Student: The target is a TIR domain-containing protein from Brassicaceae, possibly just one domain of it: MLISLTVFINFRGDQLRKNFIGYLVDALRRSEINVFIDDQEHIGEDLTNLFKRIEDSGIAIVVFSSRYTESKWCLEELVKIKERVEQGRLKVIPIFYKVSPTNVKRLKGEFGDNFRDREWEFESDEPKIKRWKEALAVVSRKFALTFDEQSALEIEFVNNIVKEVLKMLQDIYTMERSQSSR

The starting design is a 63-residue minibinder: NEREEDERLEVLRFVLRAQRLGAPEFPELDDLFMSLVQNPGVNRAAKLARARALAERVERAAQ

The two are predicted to dock like this:
């Protein structure tokens, strides 16, 4: 019986990679969790390999930040994540990192403004915009963790995320064991 | 409760570690973990002590 689940981390920006994401990845790996992060430089890249990484994952962590919607690549990944979640093939933990959950859910503030820039950029592709809106709505309404810098230490928040991931792994593993213990 | 969950997650980490290393202790650690999930009130302290002892064996062998 093997546990081979990978955690996929969907996020925007190199600043987060140097601090929060770096700490999160390190903490997850110290708990023996396989983690994939995307290097975020997708100029000219083929999305096929990116979607394969999501398809090979059992858990996705989606980090919503104020600048998240600057990235069409994050939004494309989010659509794939949402599809896998609805198929029952992927668990998701949304993170509201220094952004109001209301602003994400209602497309307000800087988050919403950046999304409206994407609506303008892709105005001739209504199906793409619709899929992005649906993915945001579905994922942002799952059980989530919120980081407000004024009310918590970042290391405590990272530890809480790792604990939630371990709880999800526990549930996935015990379910698979029950199904295969014949 | 929170303490019991933390103990189960501790054992889960031992299971994941033993699996990664291909350790011979993996089957017993796996059974102990499943027992802590399925029968949480039965012999909890003994199960945890045994899991910790097996985890120590795994680490010694990995040196």
């Amino acid at each position: 019986m093997l546990i081979s689940l990978t955690v996929f981390i969907n996020f925007r920006g190199d600043q987060l990679r140097k601090n929060f994401i770096g700490y999160l990845v390190d903490a997850l790996r110290r708990s023996e969790i396989n983690v994939f992060i995307d290097d975020q430089e997708h100029i000219g890249e083929d999305l096929t390999n990116l979607f394969k990484r999501i398809e090979d994952s059992g858990i996705a962590i989606v980090v919503f930040s104020s600048r998240y919607t600057e990235s069409k690549w994050c939004l494309e990944e989010l659509v794939k994540i949402k599809e896998r979640v609805e198929q029952g093939r992927l668990k998701v933990i949304p993170i509201f990192y220094k952004v109001s959950p209301t602003n994400v859910k209602r497309l307000k503030g800087e988050f919403g403004d950046n999304f409206r820039d994407r609506e303008w950029e892709f105005e001739s592709d209504e199906p793409k915009i619709k899929r992005w809106k649906e993915a945001l709505a579905v994922v942002s309404r799952k059980f989530a963790l919120t980081f407000d810098e004024q009310s918590a230490l970042e290391i405590e928040f990272v530890n809480n995320i790792v604990k939630e991931v371990l709880k999800m792994l526990q549930d996935i593993y015990t379910m698979e064991r029950s199904q295969s213990s014949r | 409760n929170e303490r019991e969950e933390d103990e189960r997650l501790e054992v889960l980490r031992f299971v994941l570690r033993a699996q990664r290393l291909g350790a011979p202790e993996f089957p017993e650690l796996d059974d102990l973990f499943m027992s802590l999930v399925q029968n949480p009130g039965v012999n909890r302290a003994a199960k945890l002590a045994r899991a910790r002892a097996l985890a120590e064996r795994v680490e010694r062998a990995a040196q």

Where does it sit?

Tutor: Along the target's helical stretch from Lys163 to Ser178, and against target Leu5 and Ser31 to Ile33. Every structure and binding outcome here is computed rather than measured.

Student: The first variant swaps leucine 9 to threonine in binder helix 1, where leucine rests against target Lys163, Leu166, Lys167 and Gln170. How does the favourability of binding change?

Tutor: It is predicted to go down. Threonine keeps only target Leu166, probably being too short to cover the same surface.

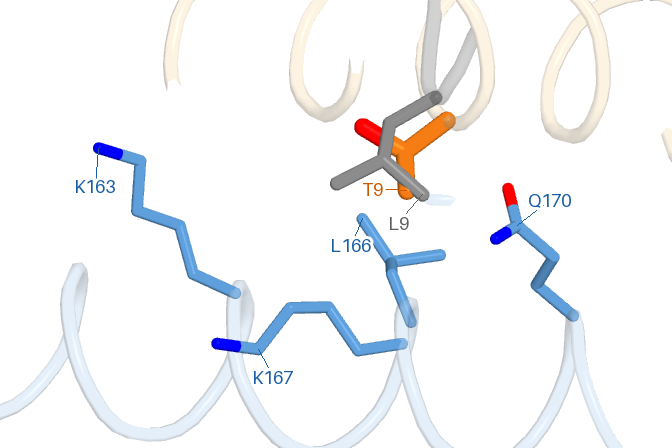
Leucine 9 to threonine, old side chain gray and new orange, with target Lys163, Leu166, Lys167 and Gln170 in blue. In every panel, a dashed line is a polar contact in that particular model; the text goes by what most predictions agree on, which may be fewer bonds.

Student: Binder Gln38, in helix 2, has no lasting target contact. True or false: glutamine 38 to histidine strengthens binding.

Tutor: False; predicted binding is essentially unchanged. Histidine only grazes target Ser178, apparently too lightly to matter.

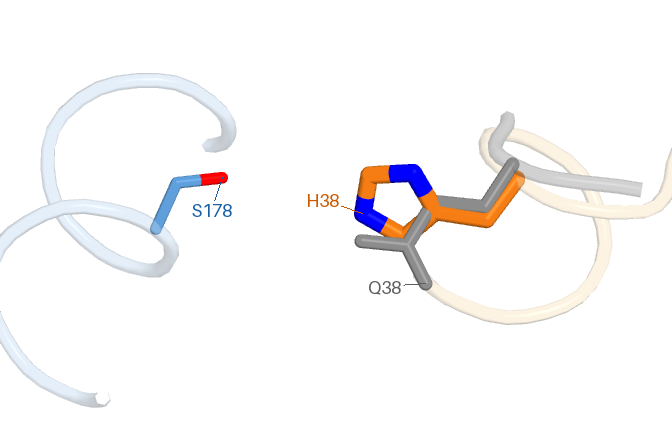
Glutamine 38 to histidine, with target Ser178.

Student: Binder Glu2, in helix 1, forms a salt bridge with target Lys163. Is glutamate 2 to aspartate worth keeping?

Tutor: Not especially; modelled binding barely changes. The shorter acid loses the bridge, which suggests that this pairing contributes little.

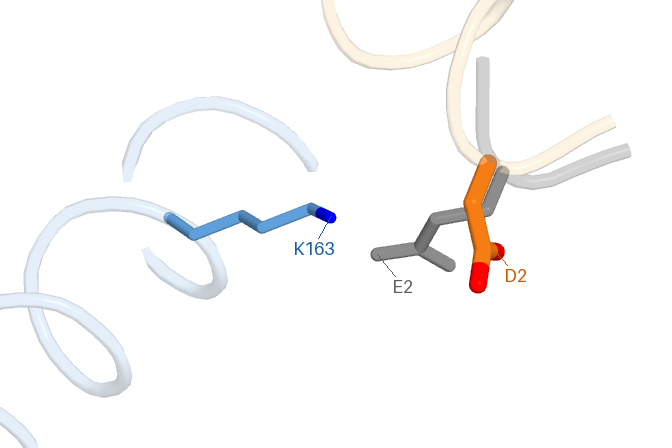
Glutamate 2 to aspartate, with target Lys163.

Student: Take glutamate 2 to alanine, leucine 9 to tyrosine, leucine 16 to aspartate and glutamine 38 to histidine together. Binder Leu16 lies against target Ile3 and Glu32. Does this variant stick better?

Tutor: No, predicted binding is far worse, and the binder cannot be placed reliably. Tyrosine might crowd the target helix, or aspartate repel target Glu32, but neither swap is isolated.

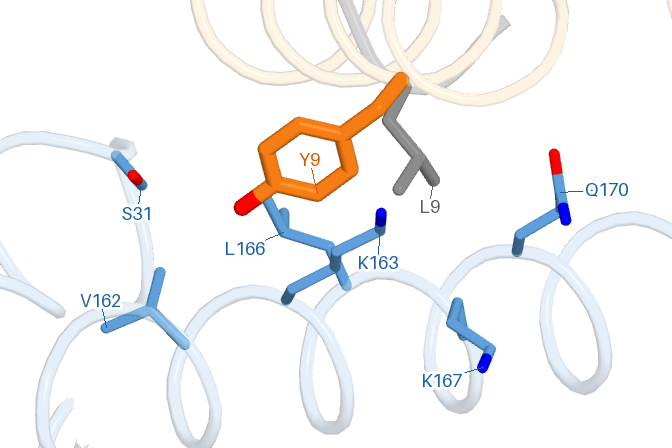
Leucine 9 to tyrosine, laid onto the parent's pose, with target Lys163, Leu166, Lys167 and Gln170.

Student: Binder Phe33, in helix 2, nestles against target Gln170, Tyr173 and Thr174. Any penalty from phenylalanine 33 to valine?

Tutor: Yes, a predicted penalty. Valine only brushes target Gln170 and Tyr173, probably leaving empty much of the space the ring fills.

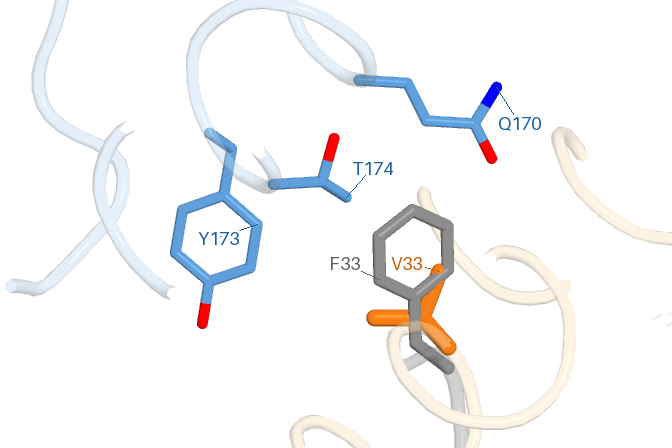
Phenylalanine 33 to valine, with target Gln170, Tyr173 and Thr174.

Student: Binder Glu59, in helix 3, has no regular target partner. How does glutamate 59 to arginine affect the favourability of binding?

Tutor: It goes up in the prediction, making this variant the parent. Arginine finds no partner either. Elsewhere, binder Leu12 gains target Leu169, while binder Arg13 and Arg20 lose hydrogen bonds. These contacts don't clearly explain the gain.

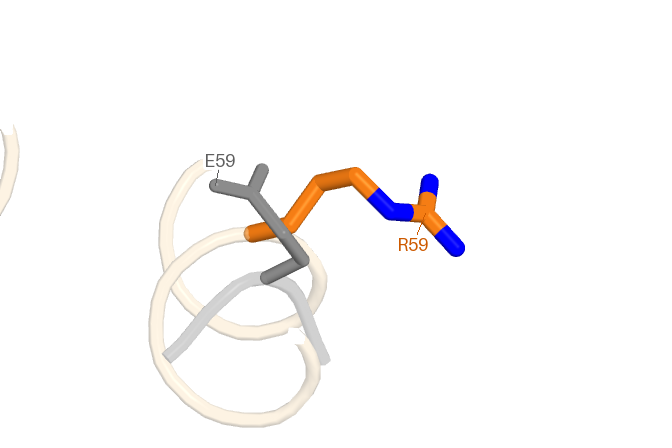
Glutamate 59 to arginine, with no target residue close enough to draw.

Student: Back to the ring beside target Gln170 and Tyr173. True or false: phenylalanine 33 to tryptophan strengthens binding.

Tutor: False; computed binding gets much weaker. Tryptophan keeps both contacts and hydrogen-bonds to target Thr174, but binder Met34 loses target Tyr173 and binder Val37 loses target Thr174. With valine also worse, the space seems sized for phenylalanine.

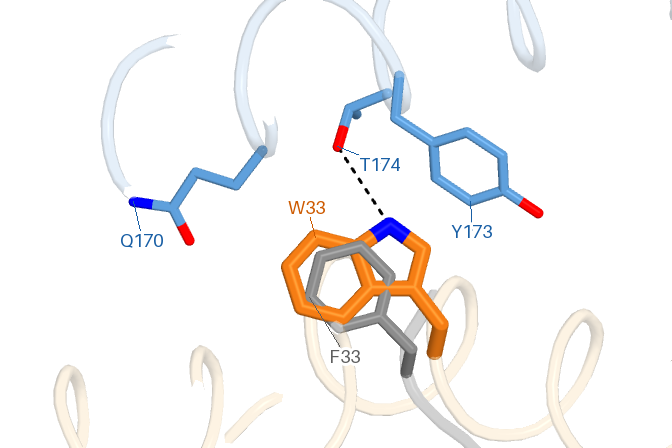
Phenylalanine 33 to tryptophan, with target Gln170, Tyr173 and Thr174.

Student: In helix 1, consider glutamate 2 to tyrosine, glutamate 5 to serine, arginine 8 to tyrosine and leucine 12 to phenylalanine. On the target, the old residues respectively bridge to Lys163, hydrogen-bond to Gln170, graze Gln170, and lie against Leu169 and Gln170. Is the set worth adopting?

Tutor: No, predicted binding declines. Binder Phe12 adds target Tyr173, but binder Met34 loses it, and the bridge and hydrogen bond disappear. The losses may outweigh the gain, though no single swap can be blamed.

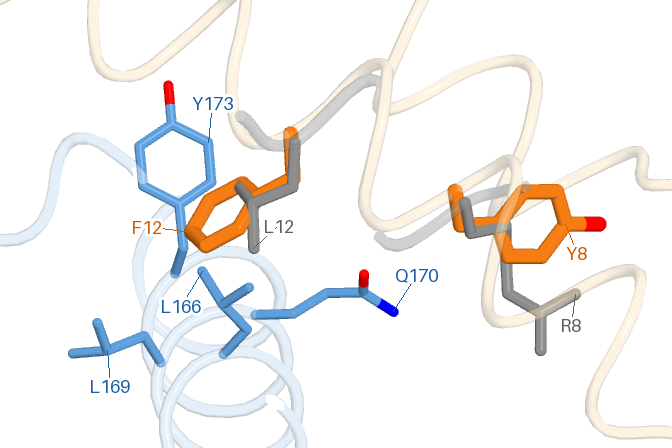
Leucine 12 to phenylalanine and arginine 8 to tyrosine, with target Leu166, Leu169, Gln170 and Tyr173.

Student: Binder Asp30, in helix 2, leans on and hydrogen-bonds to target Tyr173, and pairs with target Arg177. Does aspartate 30 to serine make the binder stick better?

Tutor: Yes, modelled binding improves, and this becomes the parent. Serine hydrogen-bonds to both residues, and binder Leu12 regains target Leu166. A small hydroxyl may fit here better than a charged group, which is costly to strip of water.

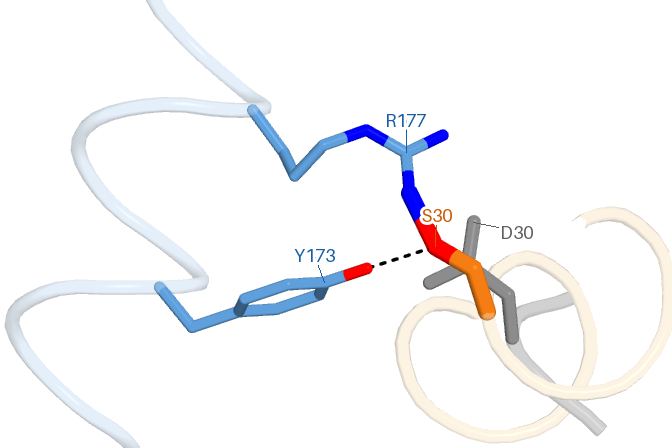
Aspartate 30 to serine, with target Tyr173 and Arg177.

Student: Binder Gln19, in helix 1, now skims target Met1 and Leu5. Any penalty from glutamine 19 to glutamate?

Tutor: None predicted, and no bonus either. Glutamate meets target Leu2 and hydrogen-bonds to its backbone, but a possibly mobile chain end may offer little grip.

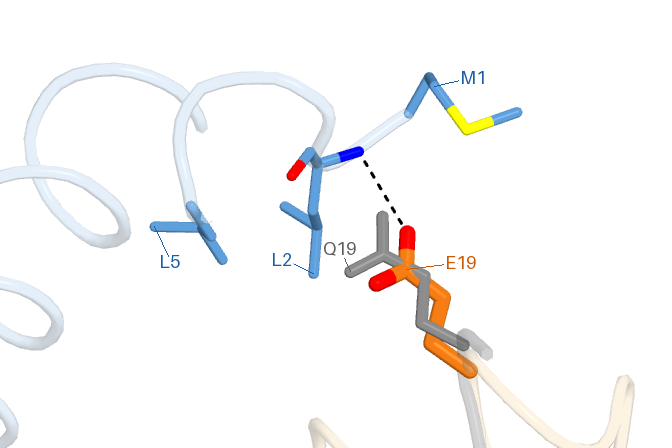
Glutamine 19 to glutamate, with target Met1, Leu2 and Leu5.

Student: Binder Arg13 lies across target Ser31 and Leu166. What does arginine 13 to proline do to the favourability of binding?

Tutor: It is expected to fall. Proline touches target Ser31 and Glu32 but loses Leu166. Lacking a backbone amide hydrogen, it may also disturb helix 1.

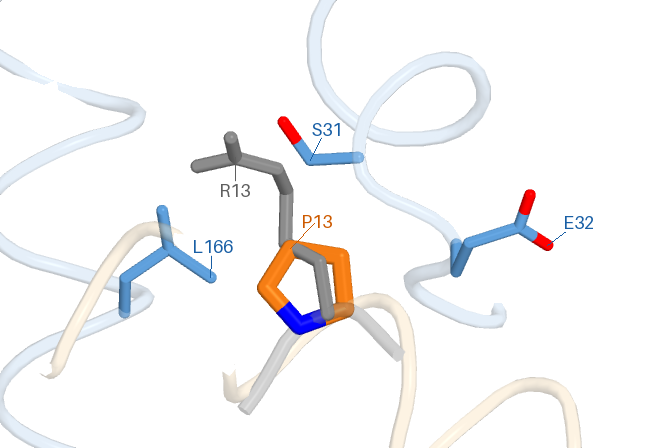
Arginine 13 to proline, with target Ser31, Glu32 and Leu166.

Student: Now combine leucine 9 to threonine, leucine 12 to phenylalanine, arginine 13 to isoleucine and glutamine 19 to methionine. The first three old residues share target Leu166, and the glutamine skims target Leu5. True or false: this strengthens binding.

Tutor: True, predicted binding improves, and all four swaps enter the parent. Binder Thr9 keeps target Leu166 and hydrogen-bonds to Gln170, while binder Phe12 spans target Leu166, Leu169, Gln170 and Tyr173. Binder Ile13 meets target Ser31, Glu32 and Leu166, and binder Met19 reaches target Leu5 and Tyr173.

Broader nonpolar packing plausibly outweighs a lost salt bridge between binder Asp6 and target Lys163. The credit belongs to the set: the threonine swap alone and the phenylalanine swap in other company both fare worse on earlier parents.

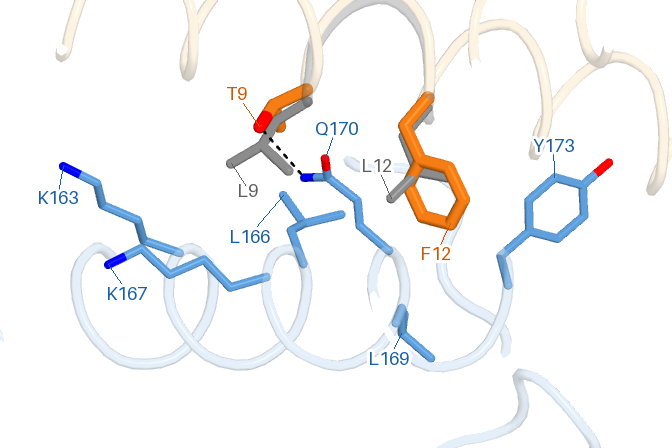
Leucine 12 to phenylalanine and leucine 9 to threonine, with target Leu166, Leu169, Gln170 and Tyr173.

Student: What about phenylalanine 12 to serine, methionine 19 to lysine, aspartate 31 to glutamate and phenylalanine 33 to glutamine? Binder Asp31 pairs with target Arg177, and the others surround target Tyr173. Worth keeping?

Tutor: No, computed binding declines sharply, and no dependable arrangement emerges. Making three nonpolar side chains polar probably dismantles the interface core, though the individual effects can't be separated.

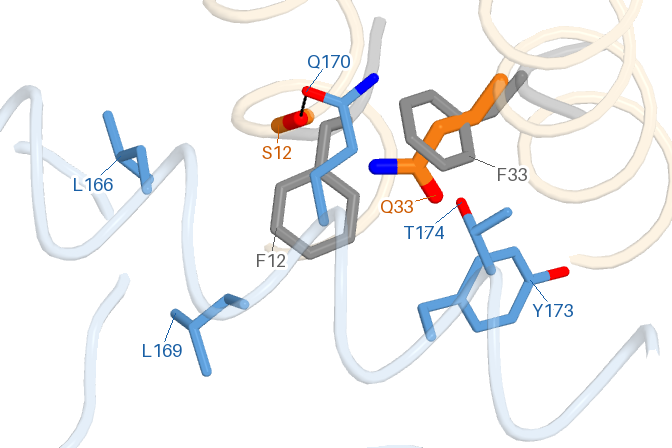
Phenylalanine 12 to serine and phenylalanine 33 to glutamine, with target Leu166, Leu169, Gln170, Tyr173 and Thr174.

Student: Does phenylalanine 12 to glutamine alone, replacing the ring that reaches from target Leu166 to Tyr173, make the binder stick better?

Tutor: No, predicted binding is much worse. Glutamine holds only target Leu166, hydrogen-bonding to its backbone, and binder Glu2 and Thr9 lose their contacts. The ring's nonpolar bulk likely seats this part of helix 1.

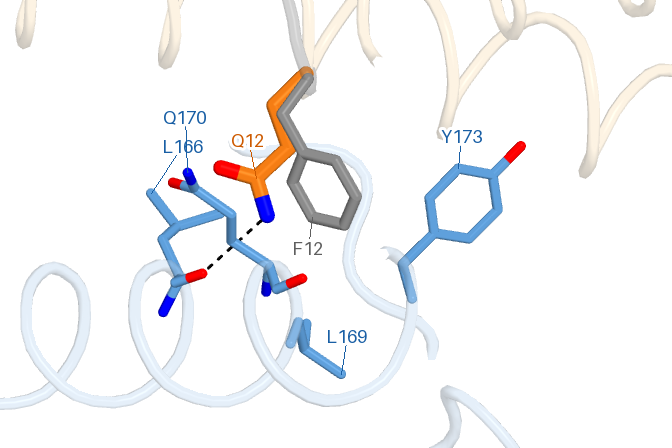
Phenylalanine 12 to glutamine, with target Leu166, Leu169, Gln170 and Tyr173.

Student: Binder Met34, in helix 2, rests on target Tyr173, Thr174 and Arg177. Any penalty from methionine 34 to isoleucine?

Tutor: None in the prediction, nor any bonus, so the parent stays. Isoleucine keeps the same partners, suggesting that either nonpolar side chain serves.

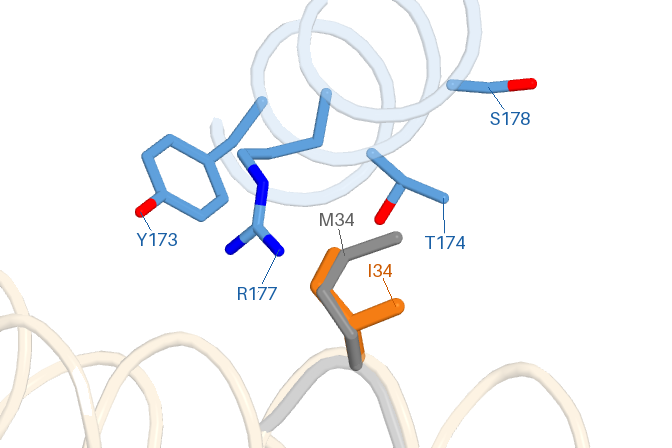
Methionine 34 to isoleucine, with target Tyr173, Thr174, Arg177 and Ser178.

Student: Which design is best overall?

Tutor: The one carrying Thr9, Phe12, Ile13, Met19, Ser30 and Arg59, which has a confidently modelled interface and is predicted to bind far better than the start: NEREEDERTEVFIFVLRAMRLGAPEFPELSDLFMSLVQNPGVNRAAKLARARALAERVRRAAQ

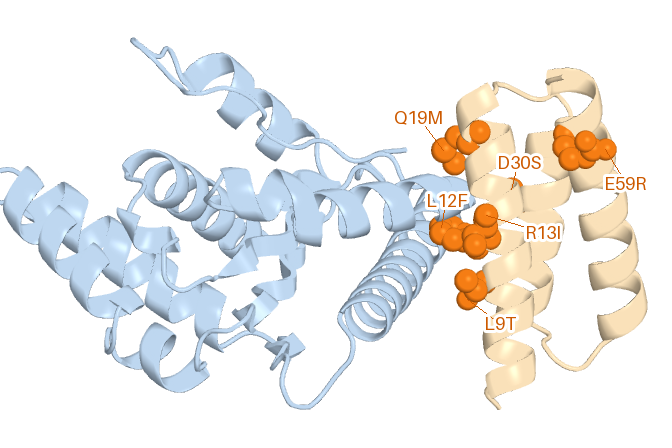
The final complex, target pale blue and binder pale orange, with side chains that differ from the start as orange spheres.

Student: What does this target want from a binder?

Tutor: The predictions favour nonpolar cover over target Leu166, Leu169, Gln170 and Tyr173. On the binder, that means phenylalanine at 12 and 33 and methionine or isoleucine at 34, with Thr9, Ile13 and Met19 supported as a set alongside Phe12. Around this core, they favour a small hydrogen-bonding residue at binder position 30. The best design also has salt bridges from binder Arg17 and Arg20 to target Glu32, and from binder Asp31 to target Arg177, while binder Arg59 helps for unclear reasons.

They disfavour a polar residue at binder position 12, a smaller or larger one at 33, proline at 13, and shortening Leu9 on its own.